Engineer: Which surface of the target does this nanobody cover? The target is UPF0122 protein CJ205_06865 from Dolosicoccus paucivorans.

The target sequence is: MKDSEVASVSLEKMVRLNQLYSFYASLLTDRQREIFRMYYAEDFSLGEIAETIGISRQGVRDSLKRSEEALEHYETHLQLSKRRSRRQMILSDMEDLITDDSPLYPLIKQLHQMDVE

The starting nanobody is: QVQLVESGGGLVQTGDSLRLSCAASGRTFSLSVMGWFRQAPGKERELVAAIISSSGVIYYADFAKGRFTISRDNAKNMLYLRMSSLKPEDTAVYYCAARRPGSELLSDNDFNYWGQGTQVTVSS

Predicted starting complex, target first:
Amino acid sequence: MKDSEVASVSLEKMVRLNQLYSFYASLLTDRQREIFRMYYAEDFSLGEIAETIGISRQGVRDSLKRSEEALEHYETHLQLSKRRSRRQMILSDMEDLITDDSPLYPLIKQLHQMDVE
Amino acid sequence: QVQLVESGGGLVQTGDSLRLSCAASGRTFSLSVMGWFRQAPGKERELVAAIISSSGVIYYADFAKGRFTISRDNAKNMLYLRMSSLKPEDTAVYYCAARRPGSELLSDNDFNYWGQGTQVTVSS
């Protein structure tokens, strides 16, 4: 169960942050990635992370906030998440215009797969 | 264009484990999210767990955390829900669901494809 200090994080924010992380994780520090994954992917509480990492609960909260700000900063400038989302919607629309035996079908499928890595 | 078929429901005792399966067929490559919903008698359908295809990220409803595990097998086009420590309040029809690219929300209104549902009943 998540700590009450982060209980107000909306599902929308959580989904967005995980999408940004999938693009920009390598631009975070090792410690930031570890804490981010424990909290957002593995559902550890702030207390559990603090105990595991060996820092205060406030230190965990500060690391998460810095990571969130960094991820949003990278997206503001690079827009990889926004562009993937738009690309996937366009590909879905193109898919609706063809039949399964279209020579375009395998190409559309390949383009979808490139974005799902 | 996508067909979803659930299996694995049944009657179990409090504390038991159960694994639900969902076989997906058709144009499954373009699905952006797959997940499980449940609906108890007289209640609204609610999210249990979901997997985001692009990132592999998994979401669980609060009641499912620590007890339920969602997973998928891409080679077999299967989605699974392993439920452990089952309680009578977990009694519901469980639905496999999937959606195409769109909103980042995980409400049942955002899902395009639904299975027929499989009944899970947990006796005390």

Analyst: It covers a mostly helical surface with two main patches. One includes target L11, E12, M14 and N18. The other runs from target Q88 past the acidic E95, D96 and D100 to Y105 and H112. Numbering is sequential along each chain and follows no antibody scheme. All the structures and outcomes here are computed predictions, untested by experiment.

Engineer: Call the best design so far the baseline. Is the first trial, R27G, favourable for binding?

Analyst: No, it is predicted to be unfavourable, so the starting design remains the baseline. In the binder's CDR1, R27 forms salt bridges with target E95 and D100, hydrogen bonds to the backbone of E95 and I98, and rests against Y105. With glycine, the binder cannot be placed reliably. A long, positive side chain probably helps anchor it to this acidic patch.

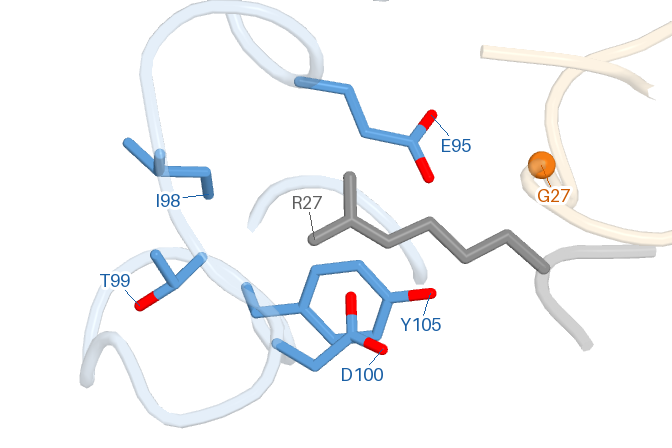
R27G is shown near target E95, I98, T99, D100 and Y105, with the old side chain gray, the new one orange and target residues blue. Each close-up shows one of several predicted models, with close polar atoms joined by dashes; a bond that most other predictions lack is treated as absent in the text.

Engineer: True or false: with E104D, the binder no longer binds as well as the baseline.

Analyst: False; it is predicted to bind about as well, and the baseline stays. In CDR3, E104 only grazes target V15, R16 and Q19, and the shorter aspartate still grazes V15 and Q19. Binder R100 gains a salt bridge to target E95, while binder F29 loses target I108. Shortening this peripheral acid seems to matter little.

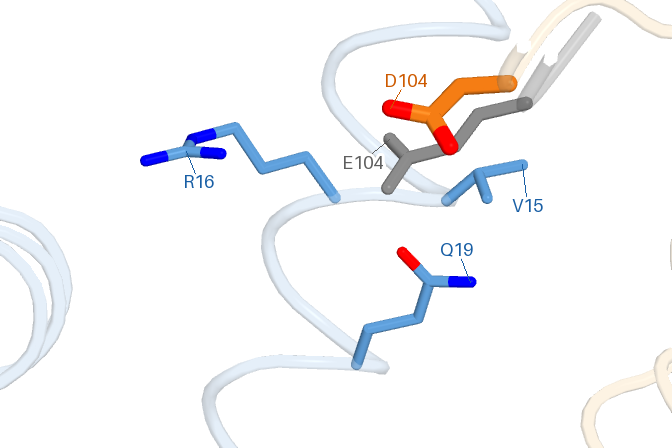
E104D is shown with target V15, R16 and Q19.

Engineer: Verdict on S30L, S53R and Y59F together?

Analyst: Detrimental in the prediction, so none is kept. In CDR1, L30 touches target E95 and H112 but lacks serine's hydrogen bond to E95. In CDR2, S53 brushes target V116, whereas R53 finds no stable partner, and F59 keeps tyrosine's contacts with target L11 and M14.

The binder also shifts. Its Q1 gains a hydrogen bond to target D96 and its R100 adds contacts with target S92 and E95, but its F29 loses target E95 and its K65 loses the salt bridge to target D43. No single mutation can be blamed.

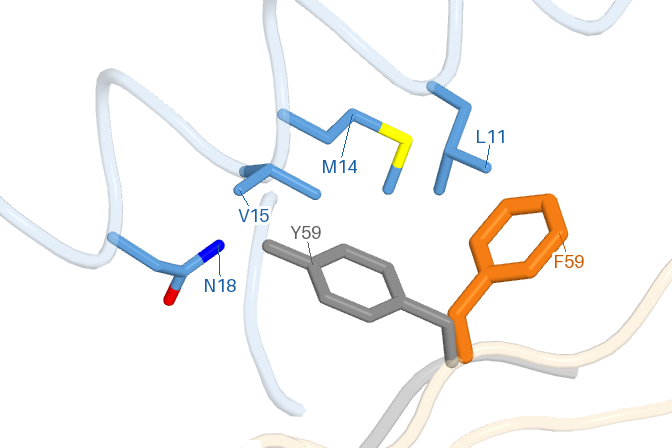
Y59F is shown with target L11, M14, V15 and N18.

Engineer: With R99L, is binding tightened or loosened?

Analyst: Tightened, by the look of the prediction, and this becomes the baseline. Neither residue at this CDR3 position makes a lasting contact with the target, but the binder settles differently. Its L47 and A50 now meet target L11, and its I52 meets target M14. Binder S30 loses its hydrogen bond to target E95, and binder F29 and K65 lose packing against target I108 and D43, respectively. The benefit is probably indirect, through a better fit on the nonpolar patch.

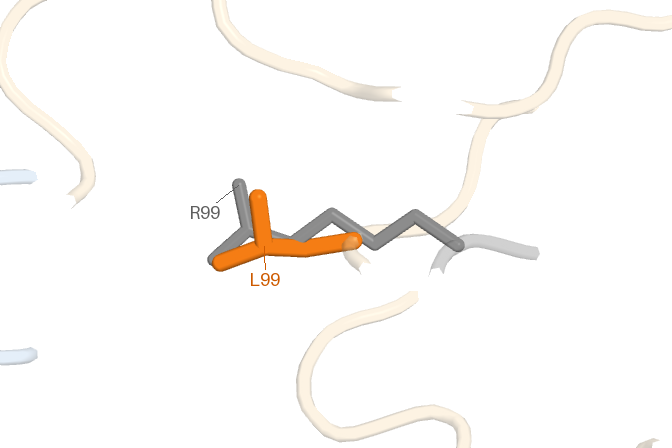
R99L is shown with no target residue close enough to be drawn.

Engineer: Does L105M push affinity up or down?

Analyst: Predicted affinity goes far down, so leucine stays. In CDR3, L105 nestles against target L11, E12 and V15, while methionine only skims E12. Binder Y59 also loses target S10, and binder R100 loses its packing against target S92 and a salt bridge to D93. Both side chains are hydrophobic, which suggests that leucine's branched shape matters.

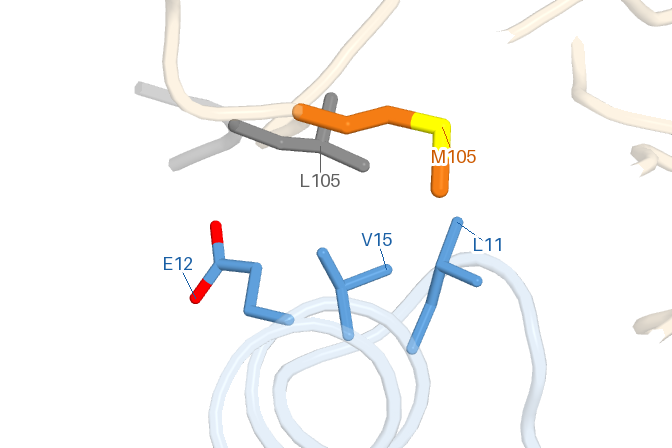
L105M is shown with target L11, E12 and V15.

Engineer: Is the binder improved by P101A?

Analyst: It appears so in the prediction, and P101A joins R99L in the baseline. Alanine lies against target Q88, as proline does. Binder S55 gains a hydrogen bond to target N18, while binder I52 loses target M14 and binder R100 loses its bridge to target D93. Removing proline's ring may let CDR3 relax, but the contacts don't clearly explain the gain.

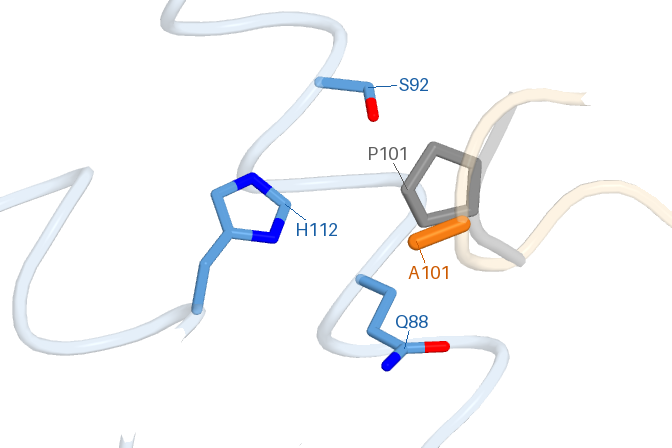
P101A is shown with target Q88, S92 and H112.

Engineer: Could you say whether S54D is a favourable change?

Analyst: It is predicted to be neutral and is not kept. In CDR2, S54 has no consistent partner in this baseline. Aspartate reaches target V116, but neighbouring binder S55 loses its hydrogen bond to target N18. A charged group has little to offer a valine, and the small changes may cancel.

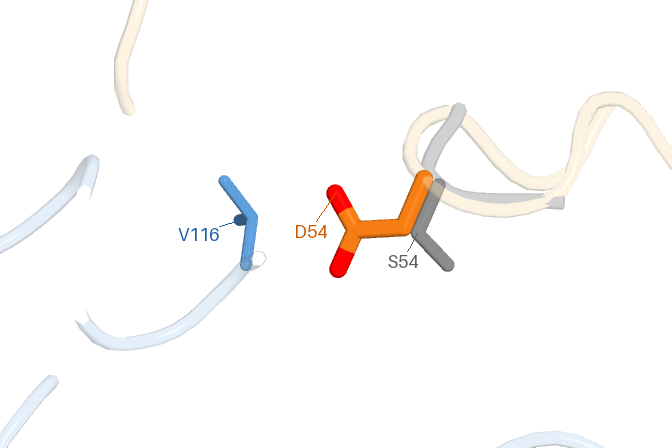
S54D is shown with target V116.

Engineer: True or false: I58P leaves the binder binding less well than the baseline.

Analyst: False; modelled binding is about equal, so the baseline is unchanged. In CDR2, I58 lightly brushes target M14, and proline brushes M14 and A41. Binder V57 gains contact with target M14. This edge of the interface seems to tolerate a rigid residue without clear benefit.

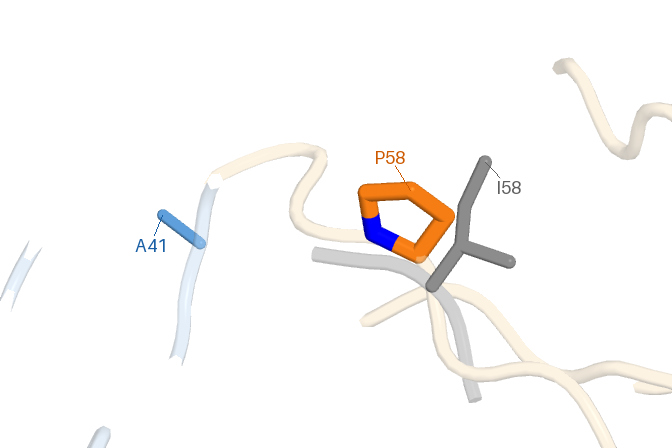
I58P is shown with target A41.

Engineer: What is the verdict on L105G?

Analyst: Detrimental to predicted binding, so it is dropped. Glycine has no side chain to replace leucine against target L11, E12 and V15, and binder I52 and S55 both lose target N18. There are gains: binder S30 and A101 hydrogen bond to target E95 and S92, respectively, and target E12 meets binder L106 and is no longer near the like-charged binder D108. These apparently cannot make up for the lost nonpolar packing.

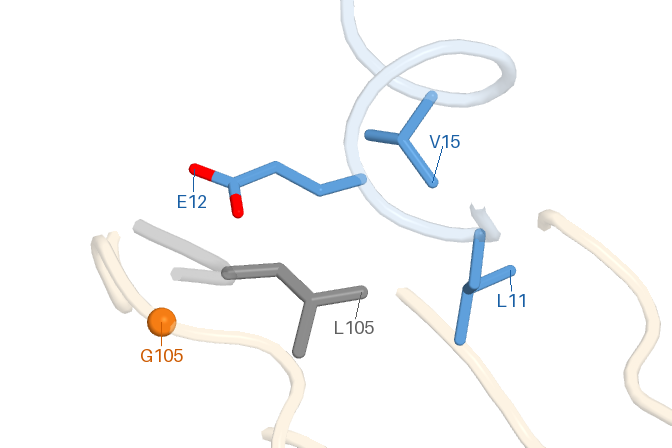
L105G is shown with target L11, E12 and V15.

Engineer: Does L106H tighten or loosen binding?

Analyst: Seemingly neither, as computed, and the baseline stands. Leucine and histidine both make only glancing contact with target E12. This CDR3 position probably buries too little against the target for the added polarity to matter.

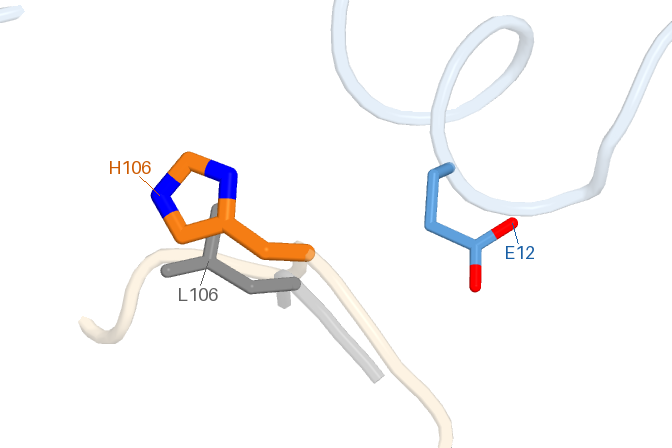
L106H is shown with target E12.

Engineer: Which way does D108E move affinity?

Analyst: Neither direction, according to the prediction, so it is not carried forward. In CDR3, D108 sits near another negative residue, target E12. Glutamate adds a backbone hydrogen bond with E12 but leaves the like charges close, so any repulsion presumably remains.

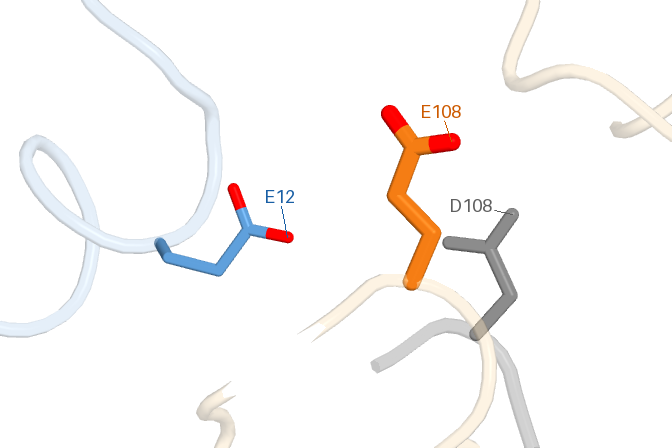
D108E is shown with target E12.

Engineer: Is the binder improved by combining A50F, R100H and L105W?

Analyst: It appears not; predicted binding is far worse, and all are discarded. In the baseline, A50 in CDR2 touches target L11, and L105 in CDR3 covers target L11, E12 and V15. Binder R100 leans on target S92, hydrogen bonds to its backbone and forms a salt bridge with D96. The mutant has no dependable placement. Large rings may crowd the nonpolar patch, and histidine lacks arginine's reach and steady charge, but this trial cannot separate those effects.

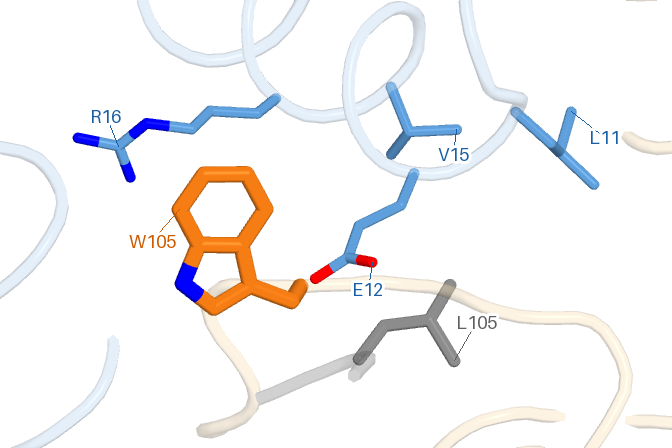
L105W is shown with target L11, E12, V15 and R16.

Engineer: Are V33I, I58P and L106T favourable together?

Analyst: Yes, they are predicted to be favourable, and all enter the baseline. In CDR1, I33 keeps valine's contact with target V15 using a larger nonpolar side chain. Binder P58 grazes target A41 as well as M14, and binder T106, like leucine, only skims target E12.

Elsewhere, binder I52 regains target M14, binder Y59 meets target V9, and binder R100 bridges to target E95. Binder D108 is no longer close to target E12, though binder S55 loses its bond to target N18. I58P alone is neutral, and fuller packing by I33 is plausible, but the credit belongs to the combination.

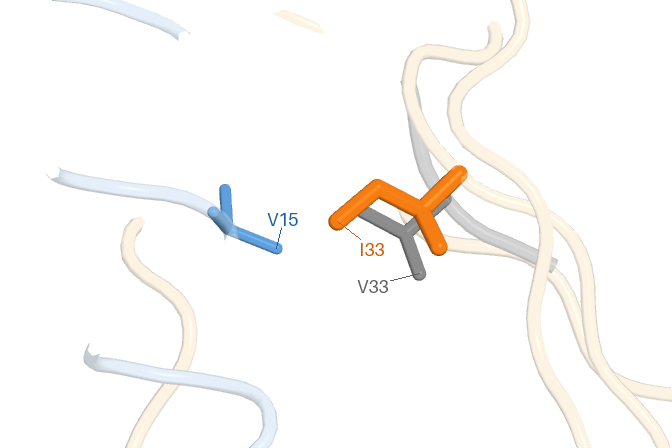
V33I is shown with target V15.

Engineer: True or false: with R27P, Y59D and L105T, the binder binds less well than the baseline.

Analyst: True, it is expected to bind far less well, and the baseline holds. No trustworthy bound arrangement emerges, so only the old contacts offer clues. Binder R27 bridges to target D100, bonds to the backbone of E95 and I98, and touches Y105. Binder Y59 bonds to the backbone of target V9 and lies across V9, S10, L11 and M14. Binder L105 covers target L11 and V15. Losing a positive charge, an aromatic ring and a leucine probably weakens both patches, though each mutation's share is unknown.

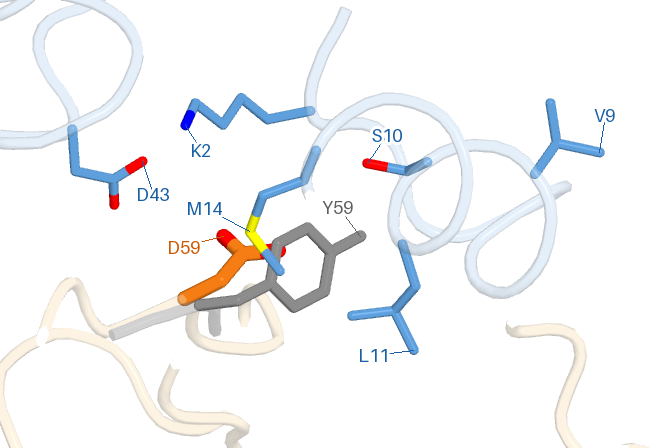
Y59D is shown with target K2, V9, S10, L11, M14 and D43.

Engineer: Your verdict on I33A?

Analyst: Strongly detrimental in the prediction, so isoleucine stays. Binder I33 sits against target V15, whereas alanine holds no stable contact. Binder I52 also loses target M14, binder Y59 loses its packing against target V9, and binder R100 loses its bridge to target E95. Nonpolar bulk here seems to support the surrounding interface too.

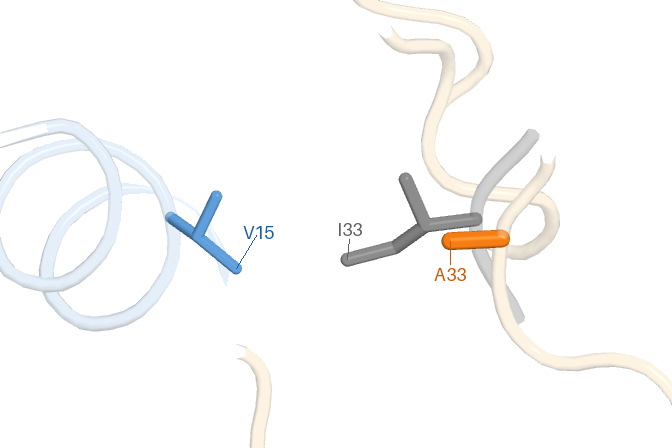
I33A is shown with target V15.

Engineer: Which design is best overall?

Analyst: The one carrying V33I, I58P, R99L, P101A and L106T. It is predicted to bind far better than the start, with moderate confidence in the modelled interface.

Its sequence is: QVQLVESGGGLVQTGDSLRLSCAASGRTFSLSIMGWFRQAPGKERELVAAIISSSGVPYYADFAKGRFTISRDNAKNMLYLRMSSLKPEDTAVYYCAALRAGSELTSDNDFNYWGQGTQVTVSS

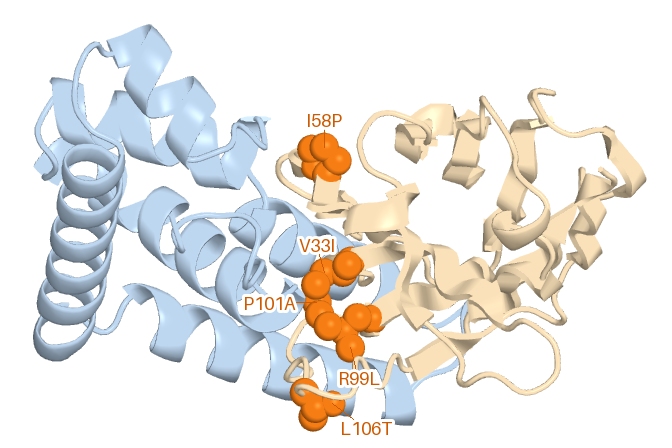
The whole final complex is shown with the target pale blue, the binder pale orange and the side chains that differ from the start as orange spheres.

Engineer: What does this target want from a binder?

Analyst: The predictions favour closely fitted nonpolar side chains over target L11, M14 and V15. The clearest cases are isoleucine at binder position 33 and leucine at 105, joined in the model by binder L47, A50, I52, V57, Y59 and F111. At target E95, D96 and D100, they favour long, positive side chains that can also hydrogen bond to backbone, as binder R27 and R100 do, although only R27 is changed on its own. Nearby, the aromatic binder F29 lies against target Y105, K109 and H112.

Within CDR3, the predictions prefer leucine at 99 and alanine at 101, probably for how they seat the binder. The single mutations at binder positions 54, 58, 104, 106 and 108 make little difference. The changes to avoid, on these predictions, are stripping the arginine from binder position 27, shrinking 33 to alanine, and replacing the leucine at 105, even with something as similar as methionine.